# Fitting a nanobody to a helix-turn-helix regulator

How does a binder cover a surface where greasy side chains lie close to charges of both signs? This site, on a helix-turn-helix transcriptional regulator from Ferrimonas, is mostly helical and mixes leucine, alanine and threonine with acidic residues and arginines. A nanobody has to bury the nonpolar parts without stranding the charges.

Target sequence: MAAPLTGLVNQQLIDDFSSRLAEFGLGRFYYTLLPNLFQKEKTLMDCDRSLDWKRFFNLKRMRYAVASDEDILRYREEYLQRFAHTDGNFRQGGFKPQWELLPCVWHDDGIPSRRLAGFRKLKQRHGFETRLVFYHVMPGREDIVGLCMLFSDKPADELETMLASSRQELAELIQAYSETFNALTFRSINPLANFGVLSPTCIQILAQVAEGFSSEEIGQQLFMTERGVNYHLDRARQILAARNRTNLVSKAYQQGVL

Starting nanobody: QVQLQESGGGLVQAGGSLRLSCAASGSIRRIDYAGWYRQAPGKQREFVAISTPRRELDAGSVKGRFTISRDNAKNTVYLQMNSLEPEDTAVYYCNVAVSGTSYWGQGTQVTVSA

A model of the two together, with the target as the first chain:
Amino acid sequence: MAAPLTGLVNQQLIDDFSSRLAEFGLGRFYYTLLPNLFQKEKTLMDCDRSLDWKRFFNLKRMRYAVASDEDILRYREEYLQRFAHTDGNFRQGGFKPQWELLPCVWHDDGIPSRRLAGFRKLKQRHGFETRLVFYHVMPGREDIVGLCMLFSDKPADELETMLASSRQELAELIQAYSETFNALTFRSINPLANFGVLSPTCIQILAQVAEGFSSEEIGQQLFMTERGVNYHLDRARQILAARNRTNLVSKAYQQGVL
Amino acid sequence: QVQLQESGGGLVQAGGSLRLSCAASGSIRRIDYAGWYRQAPGKQREFVAISTPRRELDAGSVKGRFTISRDNAKNTVYLQMNSLEPEDTAVYYCNVAVSGTSYWGQGTQVTVSA
Repeated sequence: MAAPLTGLVNQQLIDDFSSRLAEFGLGRFYYTLLPNLFQKEKTLMDCDRSLDWKRFFNLKRMRYAVASDEDILRYREEYLQRFAHTDGNFRQGGFKPQWELLPCVWHDDGIPSRRLAGFRKLKQRHGFETRLVFYHVMPGREDIVGLCMLFSDKPADELETMLASSRQELAELIQAYSETFNALTFRSINPLANFGVLSPTCIQILAQVAEGFSSEEIGQQLFMTERGVNYHLDRARQILAARNRTNLVSKAYQQGVL
Repeated sequence: QVQLQESGGGLVQAGGSLRLSCAASGSIRRIDYAGWYRQAPGKQREFVAISTPRRELDAGSVKGRFTISRDNAKNTVYLQMNSLEPEDTAVYYCNVAVSGTSYWGQGTQVTVSA
């Protein structure tokens, strides 16, 4: 059940982005960070920050997003539950985006004909007609992509006409605001934290290890058993592929969770 | 870890100008984002202007009258405010992001008299 970030991004900054998007026939959006799963080749796996996300990542566990409104996040929840698994836009775009053609329209013909009436009712309940997607590789973090989903009450062919003349201008706008959201909210939308891969308790424990405390001392400070502390550390070592505690702390800083 | 000190606020007559400064100190590798916000009594804090590595943006509410800039050598962020109106009266806050964490100053009062 994803929620809008409260207090970390000023609402008038969000409204300003929506206002500028309206010049392109858009206006509503949500934004988050995802692990970069578009390149499953050896080169991404050789990245120093690369993790085996397929074992730990679940897109439905997103806690927070930057969003124009809460209702668009309710749409996302139902879409992921009922339609995403058979939507050709979602399934095909998850592997090899054509970066130079972003942002791009997700056409309704990606939804199987047997599900299309239900999907159109979903759009109607949430007050939009057309979806666009934009991805960018986070500067300095090739293992992370920013996802901006954008929404319009205009029909798809009108937005395709707009993109024919304005795609690059729109892409630059979305990326500028996306980078602003990254800077303001990274601690919250870092995929390791935001999708529950490392729990808040685990992150607290890692912070204490970085300060030099033993598992026993951490247990006393956090009101948990030493065995419970070691469970979190063993899991963090598995997730971050760390050899020992020193390496675990180093990897935690490298990933930006500390 | 990072401390921010705003200065340059005060009383100014409508139509006048002020320049706010925000000096950042502490463990600063790079300022990834800088912004100015304001809060009038009884109102919500609102965005005024931001500076990212890609571009500068101002809020629609200030309609091009305010310009953010920065001096990276001094780790200082500025807000140039022109054509001030009484509705600009507020406490102005500096906000910077360093290494995924954002920090706020304590604020400086700007009062615009009719």

All structures and binding effects described here are computed, and none is measured. Residues are numbered sequentially along each chain, without an antibody numbering scheme. Each step mutates the template, meaning the best nanobody so far, and is compared with it.

## 1. What do R55Y and S99R do to the starting nanobody?

The modelled interaction gets much stronger, and both mutations enter the template. In CDR2, R55 rests only on target A176, whereas Y55 spreads over Q175, A176 and E179, as a flat ring can along a helix. In CDR3, S99 has no steady partner, while R99 makes a backbone hydrogen bond with target R187, despite their like charges. Binder I50 also gains target L13, and binder R54 leaves Q175 and A176. Either mutation could contribute to the gain.

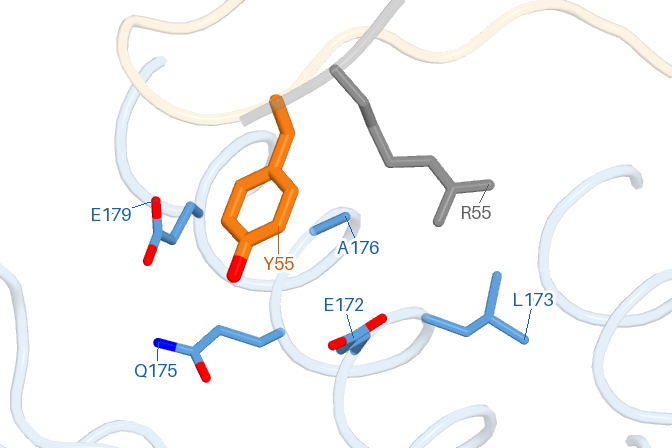
R55Y beside target E172, Q175, A176 and E179, with the old side chain gray, the new one orange and the target blue. In every panel, a dashed line is a polar contact in that particular model; the text counts only contacts that most of the models share.

## 2. What happens with Y55R and T101Q?

Computed binding goes down, so the template stays. Y55's packing on target Q175, A176 and E179 gives way to an arginine with no lasting contact, and binder I50 loses target L13 and T180. In CDR3, Q101 hydrogen-bonds to and packs against target R187, which T101 only grazes. The lost packing seems to outweigh that new bond.

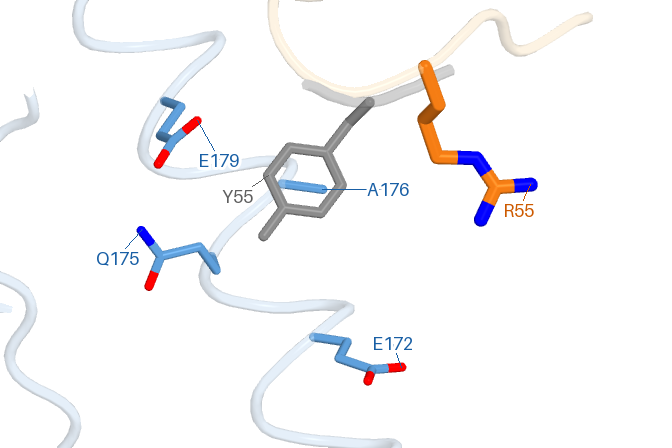
Y55R near target E172, Q175, A176 and E179.

## 3. How does the combination of Y33W, Y55R and R99T fare?

It is predicted to bind far worse and is dropped. No reliable pose emerges, so only the old contacts can guide an explanation. Y33 in CDR1 lies on target T180 and L184, where tryptophan may be too bulky. Y55's helix packing and R99's backbone bond to target R187 are also at stake.

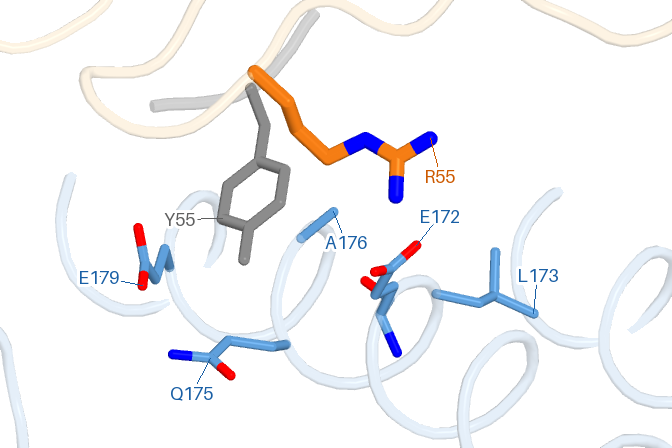
Y55R overlaid on the template's pose, near target Q175, A176 and E179.

## 4. What follows from I50E, T52G and R99L?

The modelled interaction gets much weaker, with no dependable pose, and the template stands. In CDR2, I50 packs on target L13 and T180, and T52 also leans on T180. Glutamate would put a charge in that largely nonpolar contact, and glycine would remove a side chain from it. Leucine meanwhile replaces the arginine next to target R187, so the cause is not isolated.

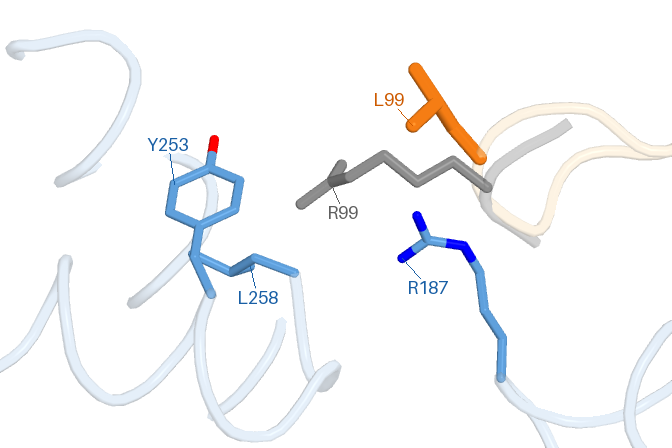
R99L overlaid on the template's pose, near target R187, Y253 and L258.

## 5. What is the effect of Y33I, R54S and L57M?

These mutations are expected to reduce affinity sharply and are not kept. The variant's placement is uncertain. In the template, R54 of CDR2 forms a salt bridge with target E179, which short, neutral serine cannot reproduce. The other mutations reshape Y33's contact with target T180 and L184 and L57's contact with target Y177.

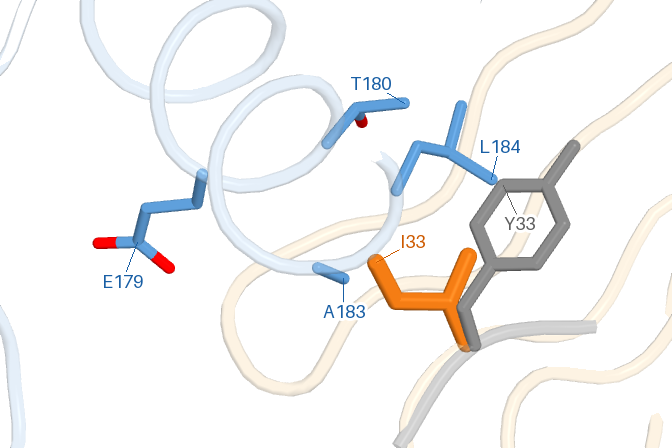
Y33I overlaid on the template's pose, near target E179, T180, A183 and L184.

## 6. Where do Y33D, R54L and G100A lead?

Computed binding falls steeply, leaving the template unchanged and the pose unresolved. Aspartate would bring a charge to Y33's place against target L184, and leucine cannot take over R54's salt bridge with target E179. Both are plausible costs. G100 in CDR3 only brushes target R187, so contacts say little about the alanine.

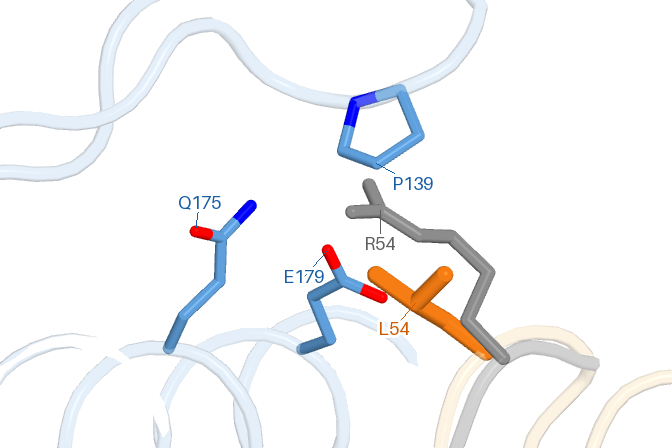
R54L overlaid on the template's pose, near target P139, Q175 and E179.

## 7. What comes of A97I and T101I in CDR3?

The pair is predicted to boost binding and joins the template. A97 hardly reaches target A183, but the longer I97 packs on target L184, a natural hydrophobic partner. I101 has no steady contact where T101 grazes target R187, and binder R99 loses its backbone bond to R187. The new packing is the most visible explanation, though neither mutation is tested alone.

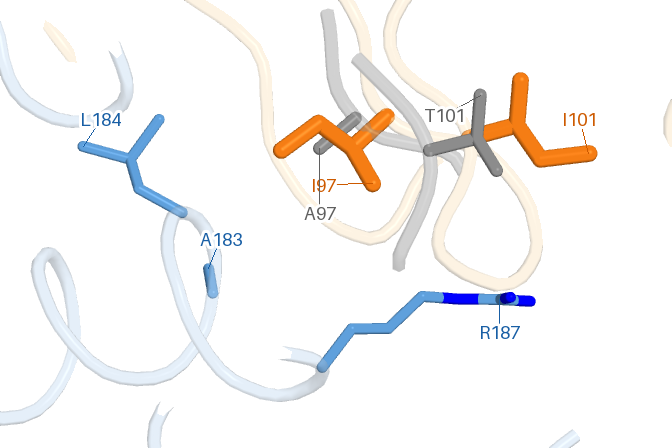
A97I and T101I near target A183, L184 and R187.

## 8. How do R54N and Y55L affect the interaction?

The modelled interaction becomes far weaker, and neither mutation is retained. No pose can be trusted for this CDR2 variant. In the current template, R54 pairs with target E179, while Y55 packs along the helix and hydrogen-bonds to target E172. Asparagine lacks the charge, and leucine lacks both ring and hydroxyl, so the loop probably loses its hold on these glutamates.

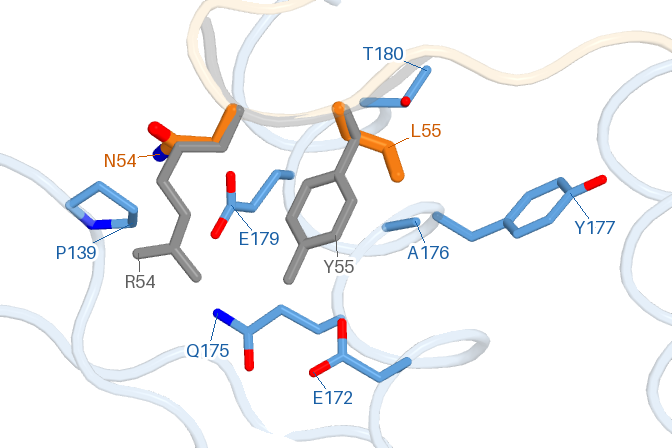
R54N and Y55L overlaid on the template's pose, near target E172, Q175, A176 and E179.

## 9. What do L57A and G100L bring?

They are predicted to diminish binding greatly, so the template is kept. No convincing pose is found. Alanine is probably too short to reach target Y177 as L57 does from CDR2. Leucine at 100 adds bulk near target R187 and may restrict a backbone that glycine leaves flexible.

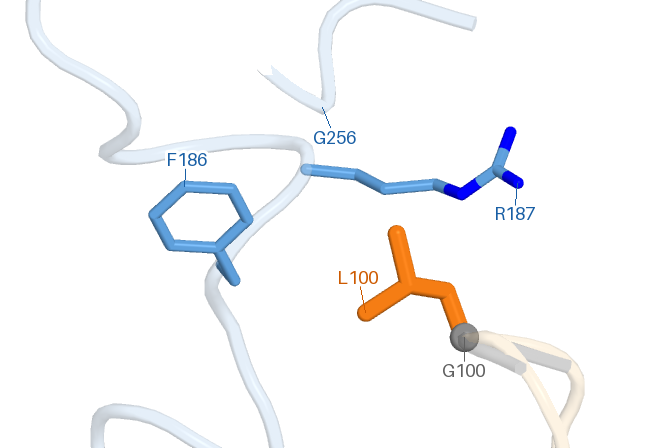
G100L overlaid on the template's pose, near target F186, R187 and G256.

## 10. What results from L57I together with I97A?

Computed binding stays about level, and the template does not change. I57 keeps L57's contact with target Y177 and adds A176. Conversely, A97 gives up I97's packing on target L184 and only skims A183. Elsewhere, binder Y33 and I101 gain packing, while binder G60 loses a backbone bond to target D16. Gains and losses may cancel, or each may simply be small.

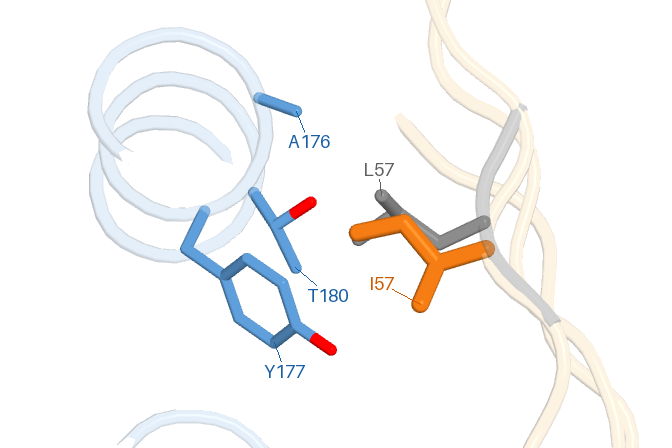
L57I near target A176, Y177 and T180.

## 11. How does the nanobody respond to T52L and A59N?

Predicted affinity is essentially unchanged, and neither CDR2 mutation is adopted. L52 packs on target E179 as well as T180, the partner of T52. N59 hydrogen-bonds to target Q12, where A59 only brushes Q12 and D16. The added contacts do not explain the flat result, although a surface hydrogen bond often just replaces one with water.

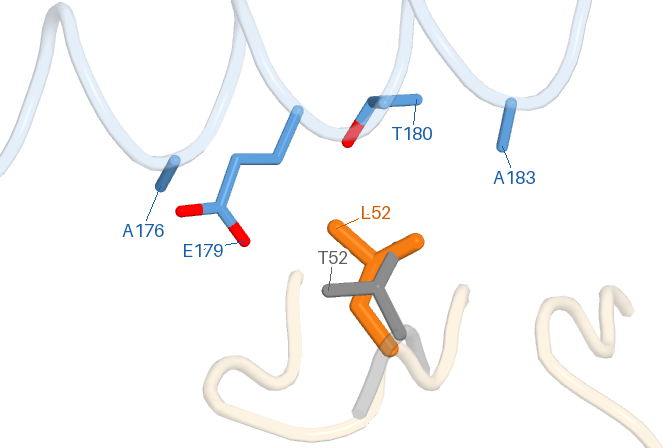
T52L near target A176, E179, T180 and A183.

## 12. What happens when Y33K, T52S and L57V are combined?

The design is predicted to bind much worse and is set aside, with no reliable pose. Y33 now rests on target A183 and L184, a nonpolar patch with no partner for lysine's charge. Serine and valine each remove a carbon from side chains that pack on target T180 and Y177, respectively. Any of these changes could contribute.

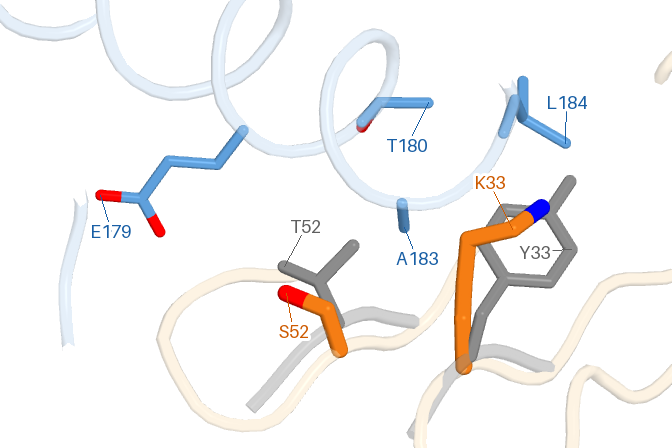
Y33K and T52S overlaid on the template's pose, near target E179, T180, A183 and L184.

## 13. What is the outcome of R54Q, I97F and G100E?

Computed binding drops a long way, and the template stays. The nanobody shifts on the target. Q54 merely grazes target A183 in place of R54's salt bridge with E179, and F97 packs on target L8 where I97 meets L184. E100, unlike glycine, packs on L8 and forms a salt bridge with target R187.

In the framework, Y37 gains contacts, but R45, E46 and F47 lose interactions with target N10 and Q12. The new salt bridge apparently cannot make up for the disrupted arrangement.

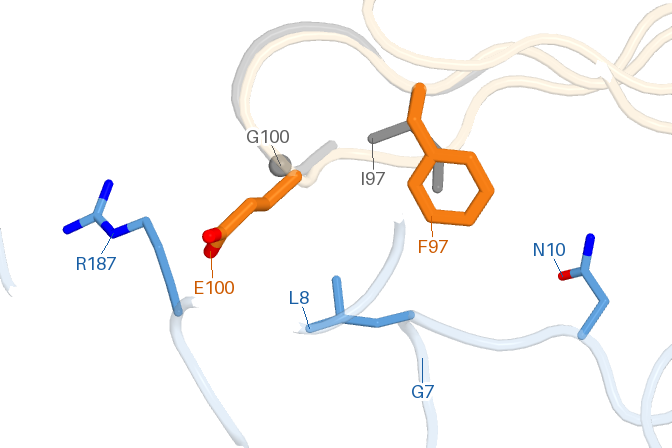
I97F and G100E near target L8, N10 and R187, with the old binder overlaid on the new pose.

## 14. What do Y33M, L57I and S102Q change?

Together they are expected to enhance affinity, and all enter the template. Flexible, nonpolar M33 keeps the tyrosine's contacts with target A183 and L184. I57 extends L57's packing from target Y177 to A176 and T180. Q102 in CDR3 just brushes target L8 and L184, where serine has no steady contact.

Binder T52 also gains a hydrogen bond and packing with target E179, and binder I97 reaches A183. A closer overall fit to the helix is a likely reason, but no single mutation can take the credit.

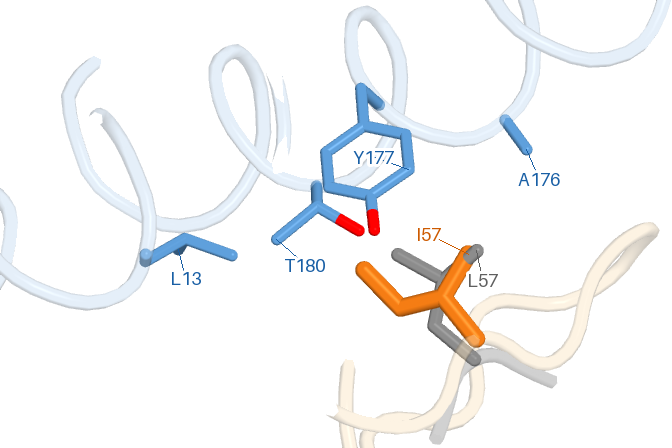
L57I near target L13, A176, Y177 and T180.

## 15. How do T52Y, Y55W and R99Q play out?

The modelled interaction weakens greatly, no clear pose remains, and the mutations are discarded. T52 sits against target E179 and T180, where leucine is tolerated in step 11 but a rigid ring may not fit. Tryptophan lacks the hydroxyl that Y55 can offer target E172. R99's bond to target R187 involves backbone, so the effect of glutamine is hard to judge.

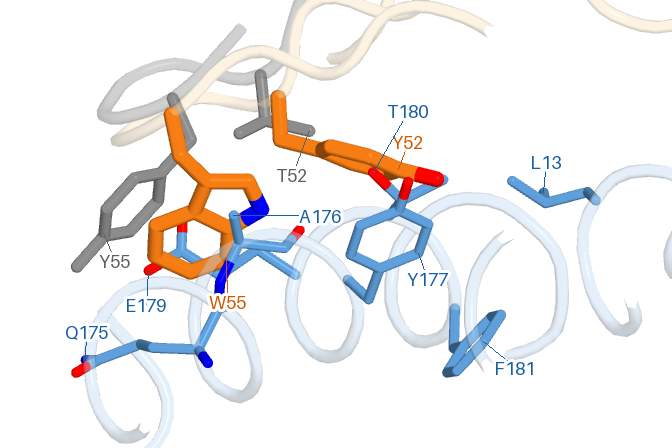
T52Y and Y55W overlaid on the template's pose, near target Q175, A176, E179 and T180.

## 16. What is predicted for I50M with R54L?

Computed binding goes down sharply, without a dependable pose, and the template holds. Methionine stays hydrophobic but may fit target L13 and T180 differently from branched I50. Leucine again removes R54's salt bridge with target E179. That loss is the likelier cause, as every variant replacing R54 is predicted to bind far worse, though each carries other mutations too.

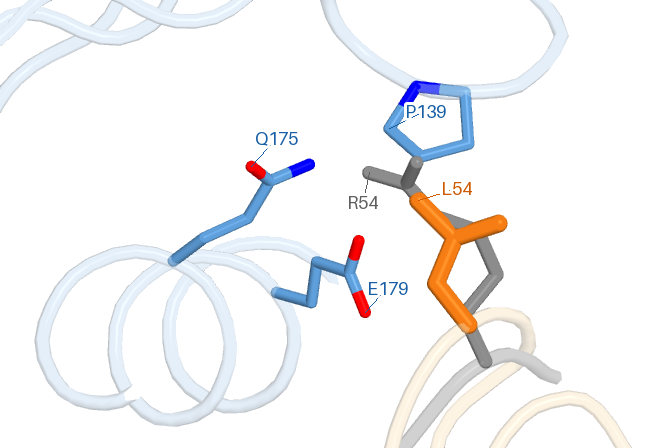
R54L near target P139, Q175 and E179.

## 17. What do I57R and I101T do?

The pair is expected to reduce affinity severely and is not carried forward. The pose is again uncertain. I57 nestles against target A176, Y177 and T180, where a long, charged arginine is probably a poor fit. I101 barely meets target R187, and threonine is present there in earlier templates, so suspicion falls mainly on position 57.

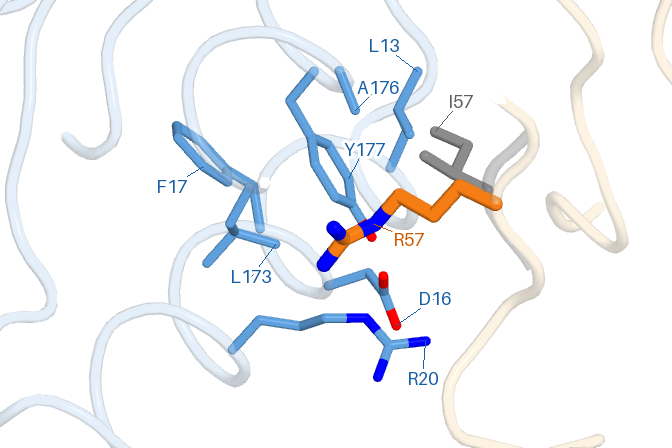
I57R overlaid on the template's pose, near target L13, R20, A176 and Y177.

## Which design comes out best?

The template from step 14 does. It carries Y33M, R55Y, L57I, A97I, S99R, T101I and S102Q, has a confidently modelled interface, and is predicted to bind far better than the starting nanobody.

Final nanobody: QVQLQESGGGLVQAGGSLRLSCAASGSIRRIDMAGWYRQAPGKQREFVAISTPRYEIDAGSVKGRFTISRDNAKNTVYLQMNSLEPEDTAVYYCNVIVRGIQYWGQGTQVTVSA

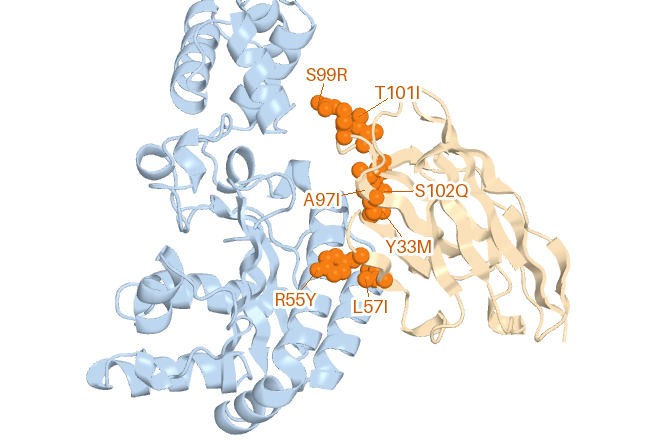
The final complex, with the target pale blue, the binder pale orange and side chains that differ from the start as orange spheres.

## What does this target want from a binder?

The predictions favor nonpolar packing along the target helix from A176 to L184. Binder M33 and I97 cover A183 and L184, I50 spans L13 and T180, and I57 meets A176, Y177 and T180. They also favor polar partners for the helix's glutamates: R54 and T52 for E179, and Y55 for E172, with its ring lying along the helix.

The rest of the modelled interface is left intact. Binder Y37, R45, E46, F47 and G60 engage target N10, Q12, L13 and D16, binder D58 pairs with target R20, and binder R99 makes a backbone bond with target R187.

The predictions disfavor variants that replace R54 or Y55, put a charge at binder position 33, 50 or 57, shorten residue 57, or replace G100. Because these mutations all come in combinations, the individual lessons are inferences. Extra polar contacts with target Q12 or R187 bring no net predicted gain in the variants that add them, apart from the backbone bond that arrives alongside Y55, so the close fit to the helix appears to come first.